Biochemist: A phenylalanine sits on one of the target's helices, with tyrosines, leucines and acidic residues around it. What protein is this, and what are we fitting against it?

Structural biologist: It is a protein adenylyltransferase from Methanobrevibacter, possibly just one domain of it, paired with a 65-residue minibinder. All structures and outcomes here are model predictions, so experiments could tell a different story.

Target: MIHKTQLSKSKNSNKRKQIAIDFANSLNNPEIEKIILFGSVARGEDNKDSDIDILIVTFNVDDDLMIEDEIYGKTFDILLETGEYLSVKMIDSEHYKRHINFSFYKNIEKDGVLIG

Starting binder: QSSKEEKIYKALKKANKDKMKGIADKIIEAKEKLRKRGSEELEKAIRDLKRLAIFLLRLAKYFFQ

In silico complex, binder last:
């Protein structure tokens, strides 16, 4: 079950999560079906060395080049500005559905937070 | 073997992160030089380094899927 994002009161404990939410909100591409925060940041177990793990599910594989330029440009700018590394995995909706029972995607369904 | 595959994936993920941080460091250094001297050559180098970073991220996606 993927949870909707709820912002906590603590700024310091949620800084990486807020970076992820701001990144997701900056993306207005209609090919994006959903954006899921996962891994240690989603679980609240992150530290200064943690990646910010993000899964982007798209409707159509054929438009990857336009979306990739926007996404990778923005993740790199965030690295420059904040020192935080966004590790983005992009997959299409059919890939996600076909592999939902694999451990990687099961863990995302268990612990992931919908942020876009 | 799934344990070996997970170890290889994590190593590749770390290598990509290290490459991105290395390029980011070079850009930070170039921006400091640009602030001091003001150079269109440095501005172009910064843009080209960012384009390289984006290209390497796209390339990693196609090889590690």
């Amino acid at each position: 079950m993927i949870h909707k994002t709820q912002l906590s009161k603590s700024k310091n404990s949620n800084k990486r999560k807020q970076i992820a939410i701001d990144f997701a909100n900056s993306l207005n591409n209609p090919e994006i079906e959903k954006i899921i925060l996962f891994g240690s940041v989603a679980r609240g177990e992150d530290n200064k060395d943690s990646d910010i793990d993000i899964l982007i599910v798209t409707f159509n594989v054929d438009d990857d080049l336009m979306i990739e330029d926007e996404i990778y440009g923005k993740t790199f700018d965030i690295l420059l500005e904040t020192g935080e590394y966004l590790s983005v995995k992009m997959i299409d909706s059919e890939h996600y559905k076909r592999h939902i029972n694999f451990s990687f995607y099961k863990n995302i369904e268990k612990d992931g937070v919908l942020i876009g | 073997q799934s344990s070996k595959e997970e170890k290889i994936y994590k190593a590749l993920k770390k290598a990509n992160k290290d490459k991105m941080k290395g390029i980011a460091d070079k850009i930070i250094e170039a921006k400091e030089k640009l602030r001091k001297r003001g150079s269109e050559e440095l501005e172009k180098a910064i843009r080209d380094l960012k384009r390289l970073a984006i290209f390497l991220l796209r390339l990693a996606k196609y090889f590690f899927q």

That phenylalanine is the target's Phe76. The binder's first helix meets it and nearby Leu79, Leu80 and Tyr85, while its second helix runs along the target's Glu68 to Asp77. Each candidate is compared with the parent sequence, meaning the best design so far.

Biochemist: What does K17W+I27S do, in the first helix?

Structural biologist: It is far less likely to bind, by the model, which finds no reliable placement for it. In the parent, Lys17 pairs with the target's Asp51 and hydrogen-bonds to the Asp49 backbone, while Ile27 rests against Phe76 and Leu80. Tryptophan lacks the charge and serine the hydrophobic surface, so either could be responsible.

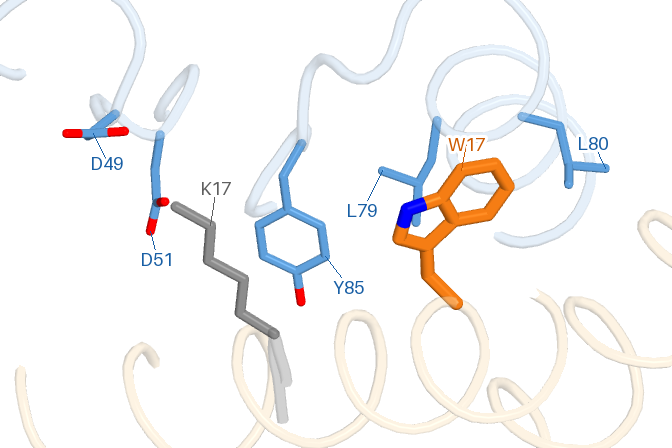
K17W overlaid on the parent's pose near Asp49, Asp51 and Tyr85, with the old side chain gray, the new one orange and target residues blue. Only one of the repeated predictions is pictured each time, with dashes for its possible hydrogen bonds; a bond that most other predictions lack is treated as absent in the text.

Biochemist: And L57Y, in the second helix?

Structural biologist: It scores below the parent. Leucine touches the target's Tyr72, and the larger tyrosine also reaches Thr75, Phe76 and Tyr85. However, the binder's Lys13 loses its salt bridge to Asp53, and its Lys61 leaves Met90. Accommodating the ring may cost contacts elsewhere.

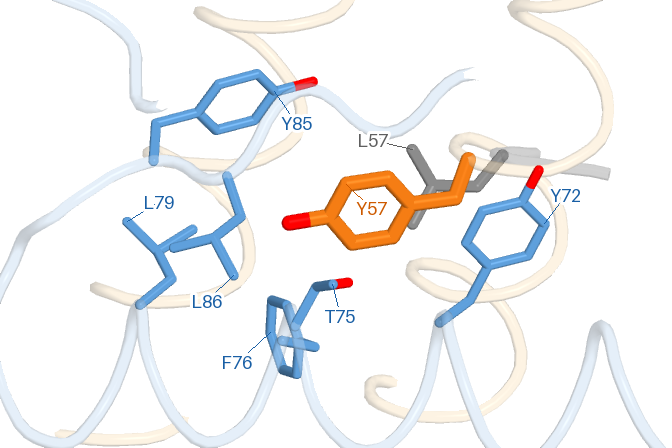
L57Y beside the target's Tyr72, Thr75, Phe76 and Tyr85.

Biochemist: How does M20I fare?

Structural biologist: It is predicted to improve binding greatly and becomes the parent sequence. Isoleucine keeps methionine's partners, the target's Phe76 and Tyr85. Around it, the binder's Leu57 gains both rings and Lys21 gains Tyr85, although Lys13 loses its salt bridges and Lys17 its hydrogen bond. I infer that the shorter, branched side chain lets the helices settle better around these aromatics.

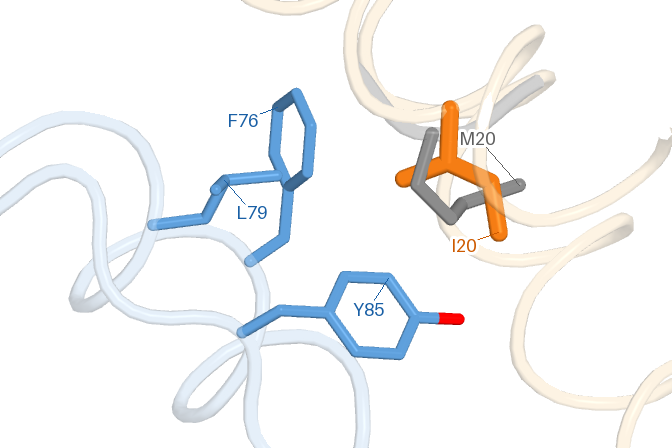
M20I with the target's Phe76, Leu79 and Tyr85.

Biochemist: With Ile20 in place, what about I54V+L57Y?

Structural biologist: That candidate is far inferior by the score, with no dependable docking. The parent's Ile54 covers the target's Tyr72 and Gly73, and Leu57 also meets Tyr72. Shrinking one while enlarging the other may upset the fit there.

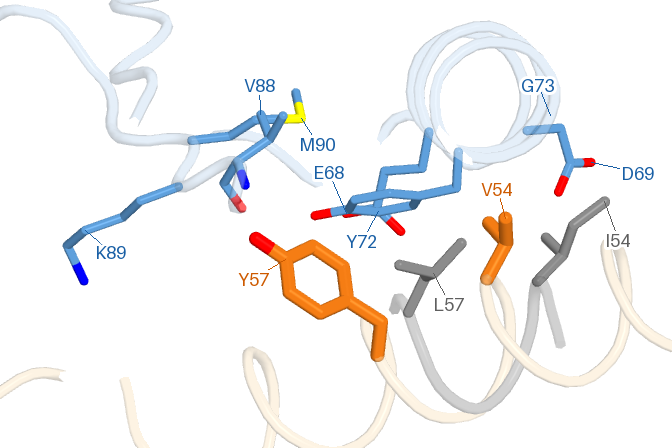
I54V+L57Y overlaid on the parent's pose near the target's Asp69, Tyr72 and Gly73.

Biochemist: What happens with I27L?

Structural biologist: It is predicted to destabilize the complex severely. Isoleucine touches both Phe76 and Leu80 on the target, whereas leucine keeps only Phe76. The two are isomers, which suggests that branching close to the backbone matters here.

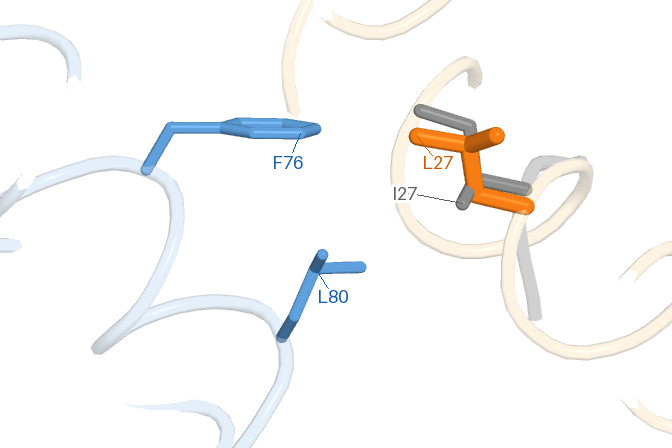
I27L next to the target's Phe76 and Leu80.

Biochemist: And K31E+I54V?

Structural biologist: It scores far below the parent, and its position on the target becomes uncertain. The binder's Lys31 only grazes the target's Leu80, but reversing its charge could be unfavorable near an acidic surface. Valine also trims the side chain over Tyr72 and Gly73, so I can't separate the effects.

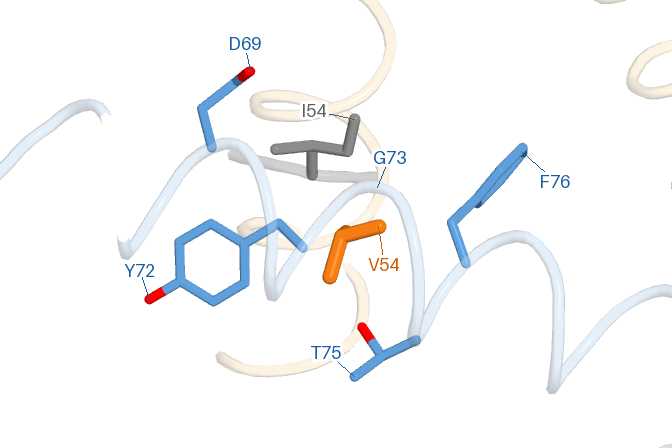
I54V beside the target's Tyr72, Gly73 and Phe76.

Biochemist: What comes of K19I+F64W?

Structural biologist: This one is more likely to bind, by the model, and both substitutions carry forward. Binder position 19 makes no consistent contact as either residue. In the binder's tail, Phe64 meets the target's Lys89, while tryptophan extends to Phe38, Val88 and Phe104 too. The broader ring is a plausible explanation, but Ile19 may contribute indirectly.

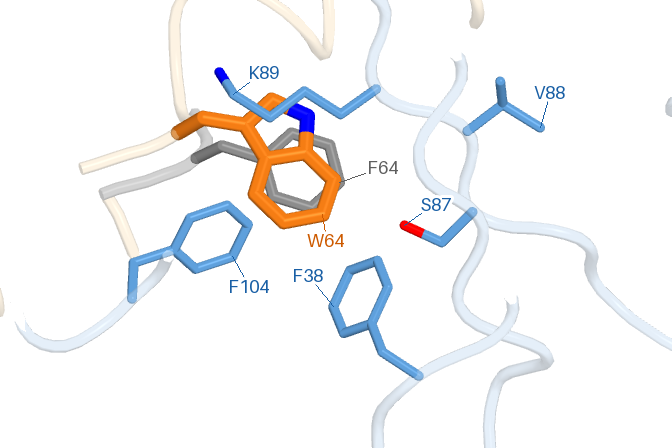
F64W among the target's Phe38, Val88, Lys89 and Phe104.

Biochemist: How does K26E+L57Y compare with that parent?

Structural biologist: It scores about level, so the parent stays. Binder position 26 has no lasting contact before or after. Tyr57 adds the target's Thr75 to leucine's partners, Tyr72, Phe76 and Tyr85, without a net benefit for the pair.

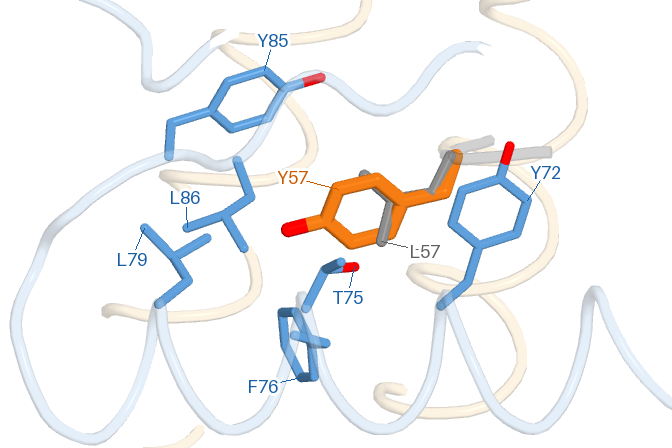
L57Y against the target's Tyr72, Thr75, Phe76 and Tyr85.

Biochemist: And Q1P?

Structural biologist: Predicted binding is essentially unchanged, and the substitution isn't kept. Neither glutamine nor proline at the binder's amino terminus engages the target.

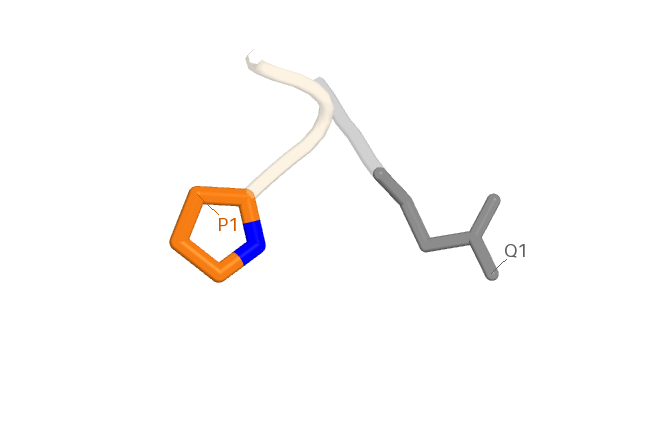
Q1P with the old binder overlaid on the new pose and no target residue close enough to draw.

Biochemist: Back in the first helix, what does A24H do?

Structural biologist: It is predicted to impair binding sharply. Alanine sits against the target's Phe76 and Leu79. Histidine touches Leu79 and Leu80 but loses Phe76, and the binder's Lys21 comes off Leu79. A bulky, polar ring probably doesn't fit where the helices approach so closely.

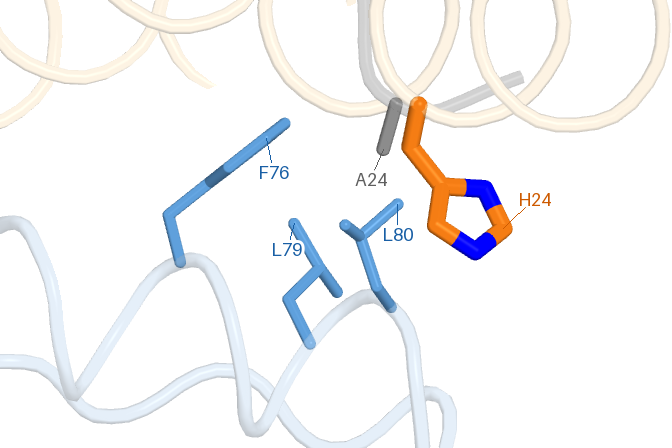
A24H facing the target's Phe76, Leu79 and Leu80.

Biochemist: What about K13L+K21Y?

Structural biologist: By the score it is on a par with the parent, which stays. Leu13 gives up lysine's marginal contact with the target's Ser87, and Tyr21 lies against Leu79 and Tyr85 just as lysine does. The binder's Trp64 loses Phe38 and Phe104, so those contacts may be dispensable.

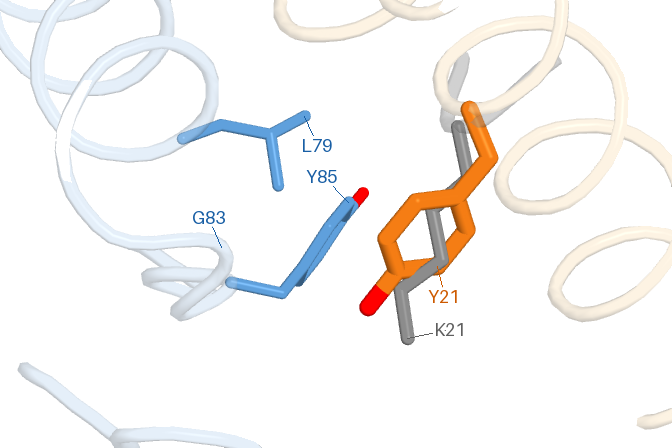
K21Y near the target's Leu79, Gly83 and Tyr85.

Biochemist: And K50L+W64R?

Structural biologist: It is much less likely to bind, by the model, and yields no trustworthy complex. The binder's Lys50 lies along the target's Phe76 and forms a salt bridge with Asp77, which leucine cannot do. Arginine replaces an aromatic ring with a positive charge beside the target's Lys89. Either change could hurt.

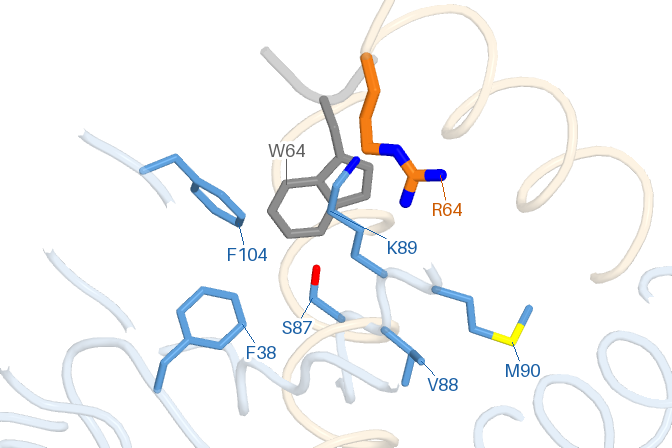
W64R overlaid on the parent's pose near the target's Phe38, Lys89 and Phe104.

Biochemist: What does I54V do alone?

Structural biologist: It scores much like the parent and isn't adopted. Valine keeps the target's Tyr72 but no longer reaches Gly73. The earlier losses involving Val54 may therefore reflect its partner substitutions or the combinations, though the parent has changed since.

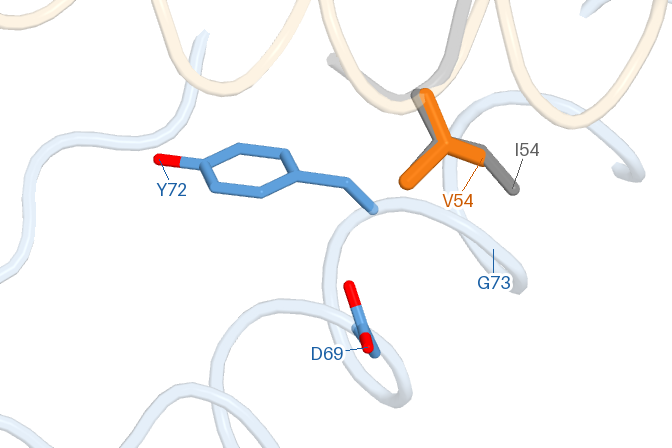
I54V with the target's Asp69, Tyr72 and Gly73.

Biochemist: How about K21R+I27V?

Structural biologist: Predicted stability hardly moves, so the parent remains. Arg21 trades lysine's contacts with the target's Leu79 and Tyr85 for a hydrogen bond to the Gly83 backbone. Val27, branched like isoleucine, retains Phe76 and Leu80. Meanwhile Phe76 gains the binder's Ile23 and loses Ile20.

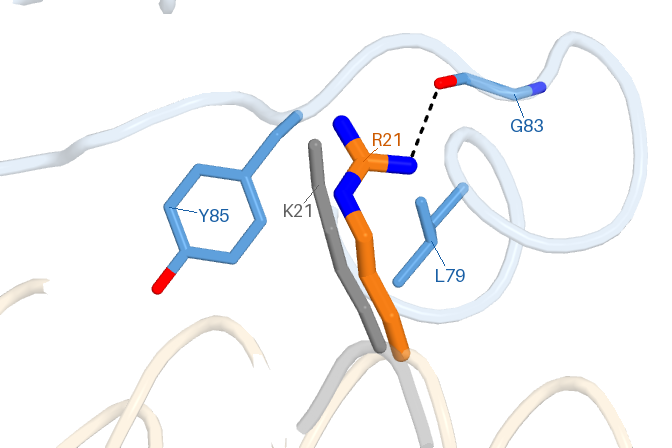
K21R beside the target's Leu79, Gly83 and Tyr85.

Biochemist: And I27V+L57Y?

Structural biologist: This candidate is superior by the score and becomes the parent sequence. Val27 holds the target's Phe76 and Leu80, while Tyr57 adds Thr75 to Tyr72, Phe76 and Tyr85. The binder's Ile23 gains Phe76 and Lys50 gains Gly73, while Ile20 leaves Phe76 and Lys21 leaves Tyr85. Tyr57 has the same partners in candidates that score lower or level, so its contacts alone don't explain the gain. Perhaps the smaller valine lets the helices shift to accommodate it.

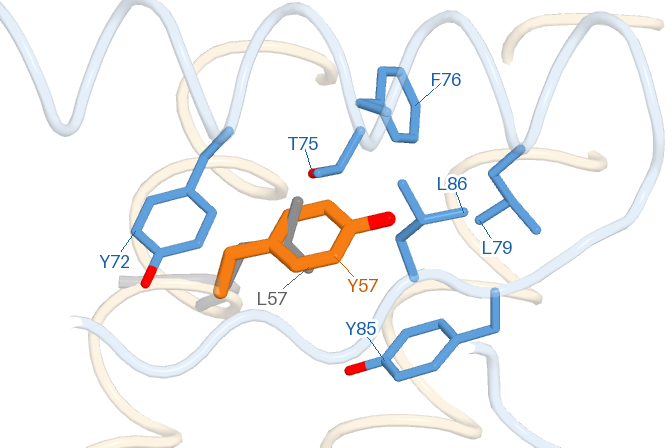
L57Y amid the target's Tyr72, Thr75, Phe76 and Tyr85.

Biochemist: What is the effect of K50R+A53L?

Structural biologist: It is predicted to destabilize the complex heavily, leaving no credible binding arrangement. The parent's Lys50 and Ala53 both touch the target's Phe76, with Lys50 also meeting Gly73 and Asp77. Arginine preserves the charge, so I suspect crowding, though I can't say from which substitution.

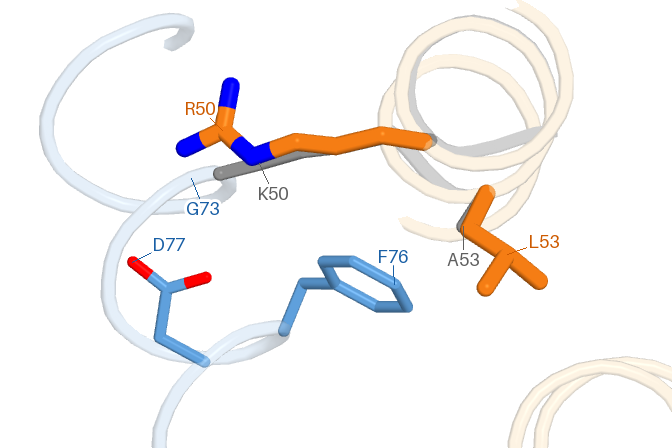
K50R+A53L overlaid on the parent's pose at the target's Gly73, Phe76 and Asp77.

Biochemist: And K44Q+I54V?

Structural biologist: It is about as likely to bind as the parent, by the model, and isn't kept. Binder position 44 stays clear of the target either way, and Val54 again keeps Tyr72 while releasing Gly73.

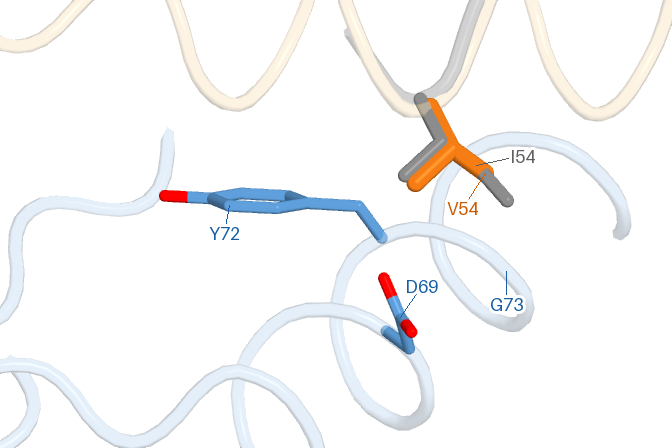
I54V near the target's Asp69, Tyr72 and Gly73.

Biochemist: What about K13N+W64D?

Structural biologist: It scores about the same, and the parent stands. Asn13 drops a faint contact with the target's Ser87. In this parent, Trp64 touches only Lys89, and aspartate keeps that contact while adding a salt bridge, which may offset losing the ring. The binder's Lys21 also regains Tyr85.

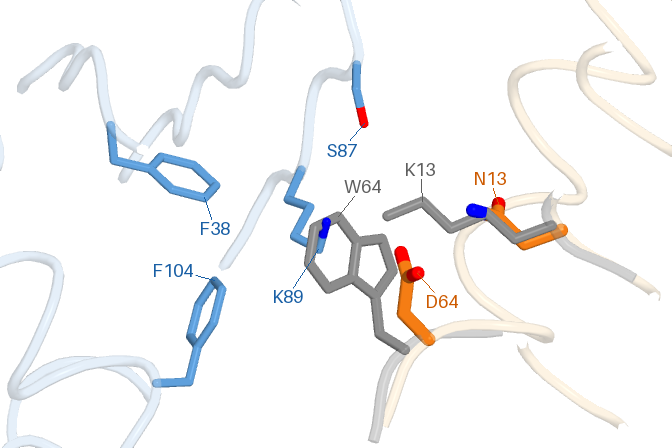
K13N+W64D with the target's Phe38, Ser87, Lys89 and Phe104.

Biochemist: Which design is best overall?

Structural biologist: The one carrying K19I+M20I+I27V+L57Y+F64W, which scores far above the start and has a confidently predicted interface.

Final binder: QSSKEEKIYKALKKANKDIIKGIADKVIEAKEKLRKRGSEELEKAIRDLKRLAIFLYRLAKYFWQ

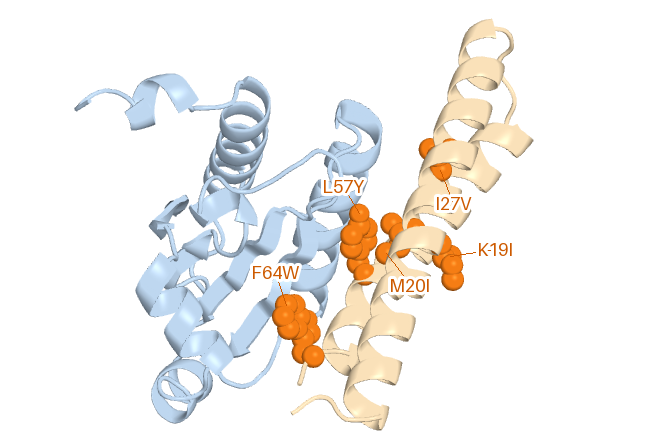
The final complex, with the target pale blue, the binder pale orange and side chains that differ from the start as orange spheres.

Biochemist: So what does this target want from a binder?

Structural biologist: The predictions favor a close hydrophobic fit around its Phe76, Tyr72, Leu79, Leu80 and Tyr85. On the binder, that means isoleucine at 20, isoleucine or valine at 27 and 54, and small alanine at 24 and probably 53. Tyrosine at 57 is favored alongside Val27, but not in every setting.

Around that core, the modelled interface pairs positive binder residues with target acids: Lys17 with Asp51, Lys50 with Asp77, Arg58 with Glu68 and Asp69, and Lys61 with Glu68, though none is tested alone. Binder positions 13 and 21 are more permissive, and 64 accepts an aromatic or an acid beside the target's Lys89.

The predictions argue most clearly against leucine at 27 and histidine at 24. On the weaker evidence of paired substitutions, they also discourage replacing Lys17 or Lys50, enlarging Ala53, or placing serine at 27, glutamate at 31 or arginine at 64.